# Designing a minibinder for the Toprim domain-containing protein of Candidatus Bathyarchaeota archaeon

Target sequence: MKLSHQRKEALNELKQLLCELDKYVDVVIVEGLRDVESVKALGCTANLDVLSHTGVNDFDLADELTAKYSNVLVLTDFDEEGLNLNKRFTGILEHKGAHVETGLRLRIGRLMAQIGVYAIESLDNIADTSV

Starting binder sequence: HHHLTPEQRQRRREIREDHFMQQVFFEAGKAAPRIRAVLEENGDSEEAREKFREILEELIAALEELAEEYEAEEAAEEAEEEQ

Folding the sequences together gives this model.
């Protein structure tokens, strides 16, 4: 009961944060198209783009992103692989002059952990069950 | 690039700290549902205590490994800054 209440509060806070993202960032970068669908399902208001582009290395992708965007949220999965990708890509983006909202990512990660999910694409299932 | 500004150095430290925090969140999050399952299935049995102890030992080992990685990265960054 206490855990169910805490999960509901975390989910509501996450939805509110996603609904306000356009106020804080120019773009949210997720790993792929399923992740785009999942964050939209929870009400994401910010522009979305993906890391998975065929034939584009990380440095060239970062060049394209920093040419278009100044404030970026990198929202890769929160498992081991996603955390390492976030660290690497954040470093590249910052080196090229973009500001990465790492504090927002940390807050989202904490909320997702309280809910019990670590993959962005899993958020779609939670949105269906929370209503 | 050995010529980071103080602001760039601070930002690099923040990124490292945020990464470490997220790694801890991930490890704690893996442990929590396993603990819940033990409590729901076994209650206050000796078997439950053994499973709980095993989960804690794994979590502690994982956190120790993360702390070592963090300290090594911090030391490497400080050494680079001194050159």

All structures and binding outcomes described here are predictions, with no measurement behind them.

## 1. R11Q, Q22D and R36Y

Predicted binding by the R11Q/Q22D/R36Y variant falls far behind that of the starting design, which remains the template, or best design so far. In the template's first helix, R11 forms a salt bridge with target E94 and hydrogen bonds to T102 and the V100 backbone, while Q22 hydrogen-bonds to target R105. The candidate has no reliable placement, perhaps because glutamine lacks the charge and aspartate the reach. Binder R36 had no steady contact to lose.

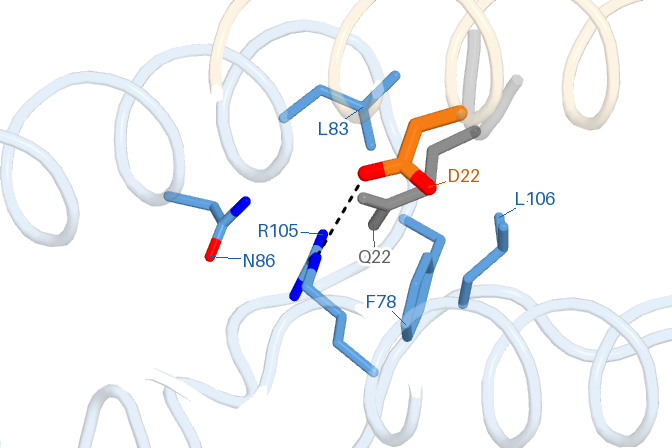
Q22D is shown near target L83, N86 and R105, with the old side chain gray, the new one orange and target residues blue. The close-ups each come from a single predicted structure, whose polar contacts are dashed; only those that persist from model to model count as bonds in the text.

## 2. H1N and G29T

In terms of predicted binding, H1N with G29T is neither a gain nor a loss, and the template stands. The binder's N-terminal residue stays free of the target. Threonine rests against target Y118, which glycine only grazed, but contacts weaken elsewhere, including the hydrogen bond from binder R11 to target T102.

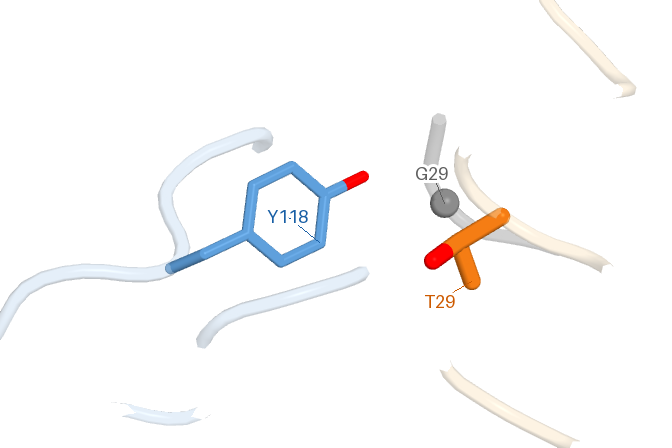
G29T is shown beside target Y118.

## 3. D18L and H19M

According to the prediction, D18L and H19M make the binder worse at holding the target. Binder D18 hydrogen-bonds to target T102, and H19 lies against target L83 and K87. The model cannot place the candidate with confidence; leucine's inability to hydrogen-bond through its side chain may contribute.

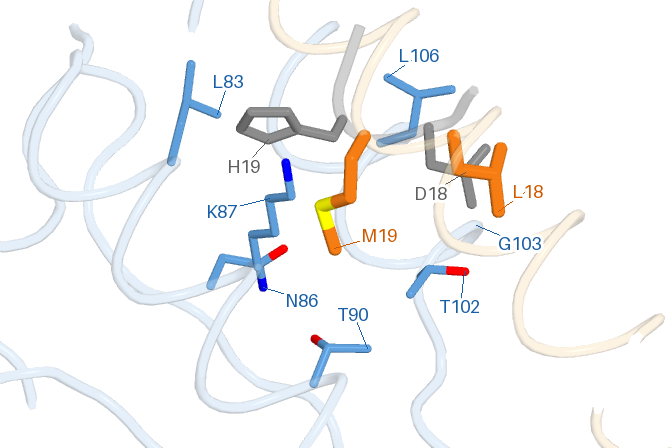
D18L and H19M are shown with target L83, K87 and T102.

## 4. R11S, I15T and M21K

R11S, I15T and M21K probably impair binding severely, as modelled, and leave the pose uncertain. Serine cannot reproduce arginine's salt bridge to target E94. The other edits put polar groups where binder I15 meets target T90 and binder M21 meets target L106, so any of them could be responsible.

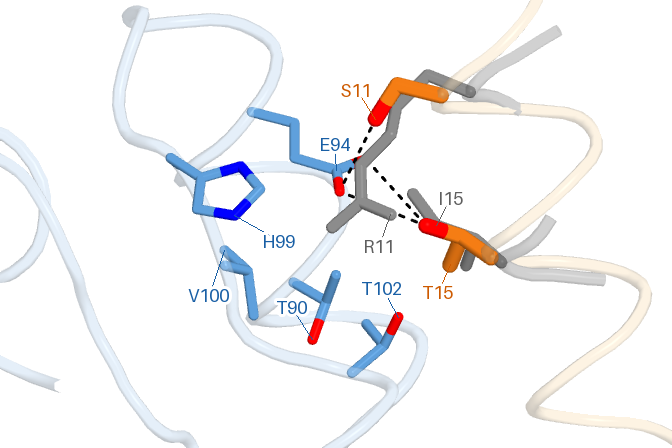
R11S and I15T are shown with target T90, E94 and T102.

## 5. Q23H and E57R

The Q23H/E57R variant is expected to lose affinity, and has no dependable pose. Binder Q23 leans on target L83, where a rigid ring may fit less easily. E57, in the binder's second helix, has no steady target contact, although an indirect effect of reversing its charge cannot be excluded.

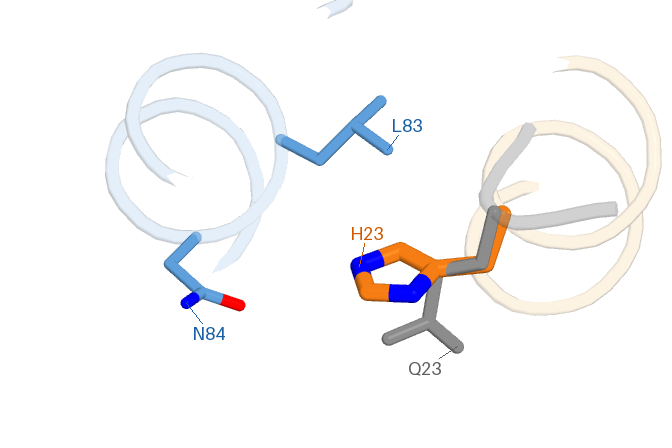
Q23H is shown near target L83 and N84.

## 6. R11L, M21K and Q23S

Modelled binding by the R11L/M21K/Q23S variant trails the template's by a wide margin, with no settled pose. Leucine cannot pair with target E94, lysine brings charge to the hydrophobic L106, and serine offers L83 less surface. M21K again accompanies the loss of R11, so their effects remain entangled.

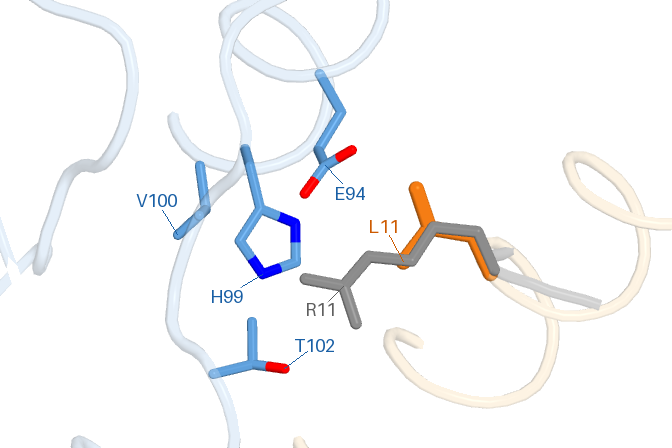
R11L is shown near target E94, V100 and T102, with the variant laid onto the earlier design's pose.

## 7. H19Q, Q22E and E27K

For predicted binding, the combination of H19Q, Q22E and E27K is an improvement and becomes the template. Binder E22 keeps glutamine's packing against target L83 and R105, and now forms a salt bridge with R105 and a hydrogen bond to N86. Binder Q19 retains target K87 but releases L83, while K27 makes no steady contact.

Elsewhere, binder D18 gains a hydrogen bond to the target G103 backbone, and R11 loses its bond to T102. The new charge pair is a plausible source of the gain, but no edit is tested alone.

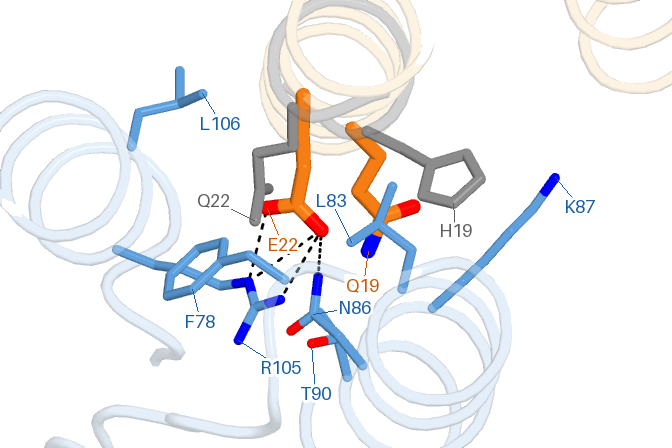
Q22E and H19Q are shown with target L83, N86, K87 and R105.

## 8. I15Y, Q23L and F26I

The prediction is that I15Y, Q23L and F26I make the binder much worse at holding the target, without a reliable pose. Binder I15 now sits against target E94 and T102, where tyrosine may be too bulky. The other edits alter the side chains meeting target L83, removing the amide at 23 and the aromatic ring at 26.

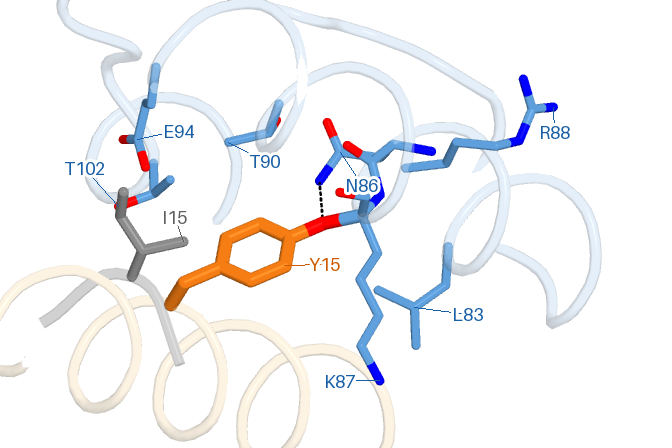
I15Y is shown with target T90, E94 and T102.

## 9. F26V and P33D

F26V and P33D probably make no difference to modelled binding, and are not retained. Phenylalanine lay against target D79, E80 and L83, whereas valine meets the aromatic loop residues F78 and Y118. Binder D33 hydrogen-bonds to Y118, where proline had no steady contact, and K30 also settles against it. These gains appear to offset the lost packing, which includes binder Q23 against target L83.

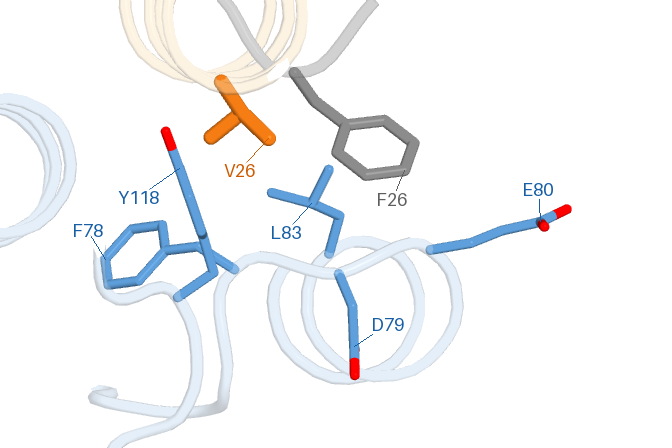
F26V is shown among target F78, D79, E80, L83 and Y118.

## 10. F25Y, F26V and P33D

The F25Y/F26V/P33D variant is expected to gain affinity, and becomes the template. Binder V26 and D33 repeat their contacts from the previous candidate, so F25Y is what makes the difference in this background. Tyrosine lies on target L106 and R110 just as phenylalanine did, but the backbone at binder G29 and K30 now hydrogen-bonds to target Y118. The added hydroxyl may suit the polar surroundings of R110 and help seat the helix, although it forms no evident bond itself.

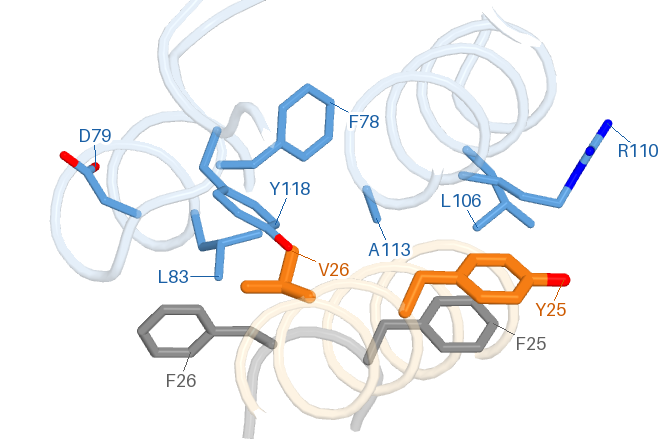
F25Y and F26V are shown with target F78, L106, R110 and Y118.

## 11. R11E and M21I

Computed binding by the R11E/M21I variant lags far behind the template's, and its placement is uncertain. Binder R11 engages target E94, H99 and the V100 backbone, and glutamate would turn attraction to E94 into repulsion. Isoleucine preserves hydrophobic character beside target L106, making the charge reversal the likelier cause.

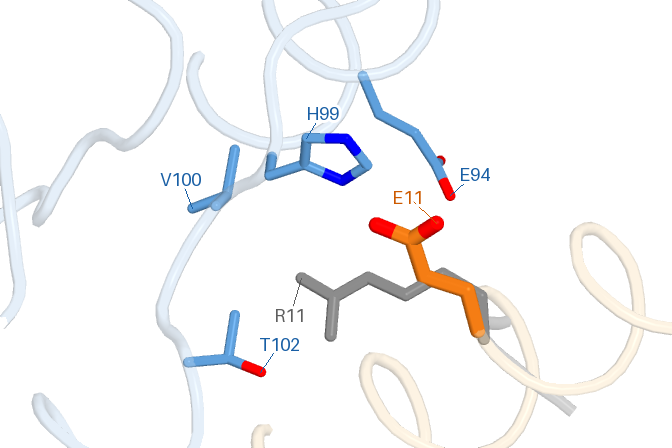
R11E is shown with target E94, H99 and V100.

## 12. R11N, V26L and R36W

In terms of predicted binding, R11N with V26L and R36W is a step backward. Binder N11 only hydrogen-bonds to target H99, and neighbouring R12 takes over the E94 salt bridge. Binder L26 returns to target D79, E80 and L83, while the backbone bonds to Y118 and the E22 bond to target N86 disappear. Binder W36 gives up arginine's contact with target L3 and its proximity to the like-charged R7; any relief from repulsion seems insufficient.

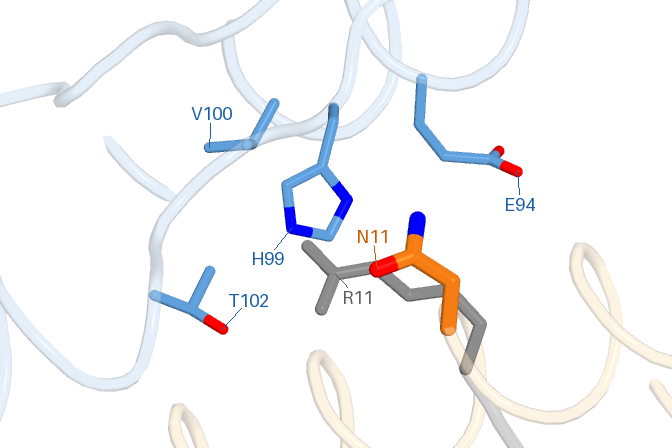
R11N is shown with target E94, H99 and V100.

## 13. Q19E, E22R and G29I

According to the model, Q19E, E22R and G29I leave the binder far worse at holding the target, with no convincing pose. Binder E19 could in principle complement target K87, but R22 would face the positive R105 in place of a salt bridge. Isoleucine may also crowd target Y118 where it approaches the binder backbone at 29.

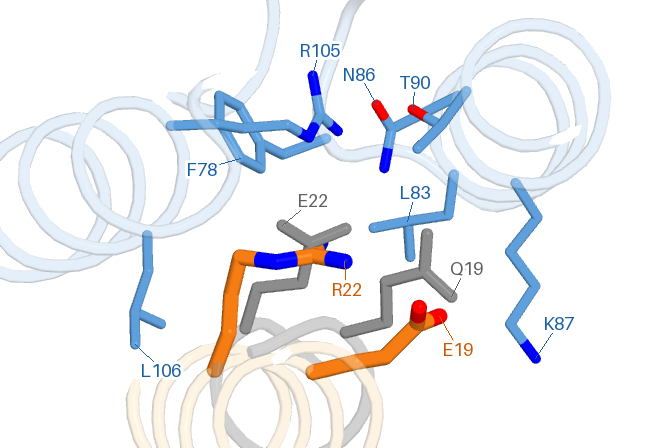
E22R and Q19E are shown with target N86, K87 and R105, with the variant laid onto the earlier design's pose.

## 14. D18E, Q23M and D33G

D18E, Q23M and D33G probably weaken predicted binding greatly. Binder E18 still contacts target T102 and L106 but loses the hydrogen bond to the G103 backbone, suggesting that aspartate's length matters. Binder M23 keeps target L83, while G33 gives up the bond to Y118. Binder R11 also releases target H99, and E22 its bond to N86.

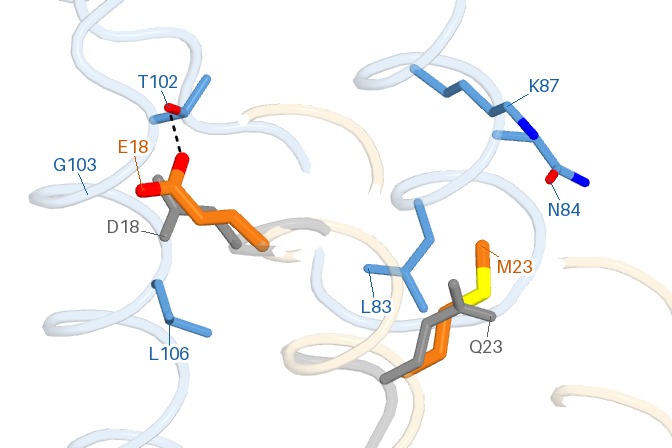
D18E and Q23M are shown with target L83, T102, G103 and L106.

## 15. I15H and K30F

The I15H/K30F variant is predicted to lose much of its affinity. Histidine keeps isoleucine's packing, extends it to target T90, and adds hydrogen bonds to E94 and the V100 backbone. Binder F30 preserves lysine's contacts with target Y118. The contacts do not explain the loss, though burying a polar ring at 15 might be costly.

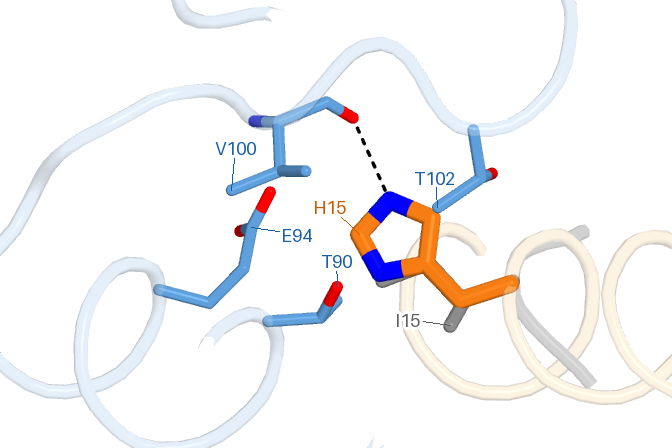
I15H is shown with target T90, E94, V100 and T102.

## 16. R11V, D18N and M21I

Predicted binding by the R11V/D18N/M21I variant is far below the template's. Binder V11 scarcely reaches target E94, which again pairs with binder R12. Binder N18 keeps target T102 but loses G103 and L106, whereas I21 still meets L106. The thinning of polar contacts at 11 and 18 is the likeliest explanation.

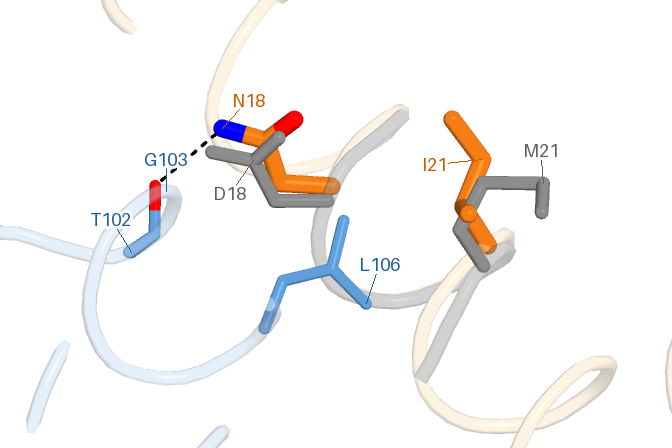
D18N and M21I are shown with target T102, G103 and L106.

## 17. E22K and R36L

In computed binding, E22K with R36L is a large step backward, and no pose is well supported. Leucine removes a positive charge near target R7, but lysine introduces one opposite target R105. As with E22R, replacing the salt bridge with repulsion plausibly dominates.

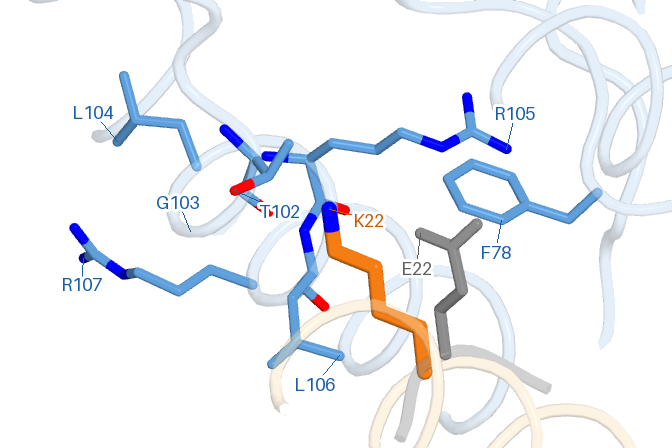
E22K is shown near target R105 and L106, with the variant laid onto the earlier design's pose.

## 18. A32M and E64R

According to the prediction, A32M and E64R make the binder better at holding the target, and both are retained. Neither position, in the binder's first and second helix respectively, touches the target steadily before or after the edit. Contacts therefore do not explain the gain, which might reflect the binder's own fold or charge.

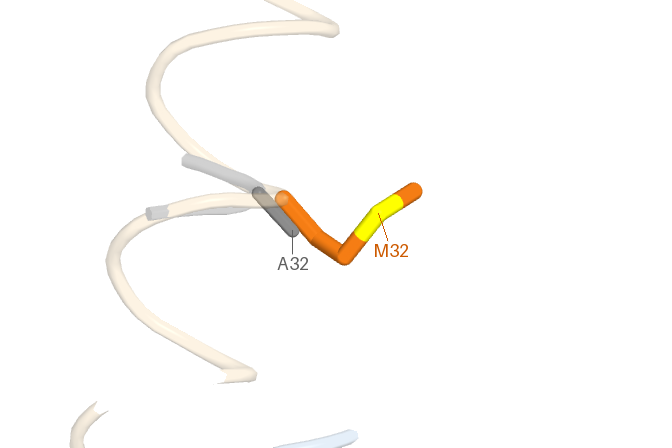
A32M is shown with no target residue close enough to be drawn.

## What the predictions favor

Candidate 18 is the best design, with a confidently modelled interface and far stronger predicted binding than the start. It carries H19Q, Q22E, F25Y, F26V, E27K, A32M, P33D and E64R.

Final binder sequence: HHHLTPEQRQRRREIREDQFMEQVYVKAGKAMDRIRAVLEENGDSEEAREKFREILEELIAALRELAEEYEAEEAAEEAEEEQ

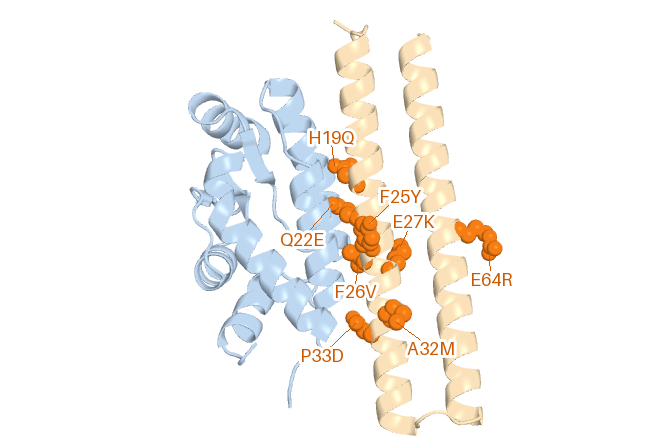
The final complex is shown with the target pale blue, the binder pale orange and side chains that differ from the start as orange spheres.

The predictions favor a binder whose first helix matches the target's charges: arginine at 11 for E94 and the V100 backbone, and glutamate at 22 for R105. Between them, they favor a short aspartate at 18 for target T102 and G103, flanked by hydrophobic I15 and M21 against target T102 and L106. Binder Q19 and Q23 cover target K87 and L83, and E73 in the second helix pairs with K87.

Further along, the preferred binder has tyrosine at 25 over target L106 and R110, and a compact valine at 26 against F78 and Y118. Target Y118 also bonds to binder D33 and the backbone at 29 and 30.

The predictions disfavor replacing binder R11 or D18, placing a positive charge at 22, and introducing a ring at 15. Since every candidate combines edits, these preferences are inferences, best supported where different substitutions at one position share the same fate.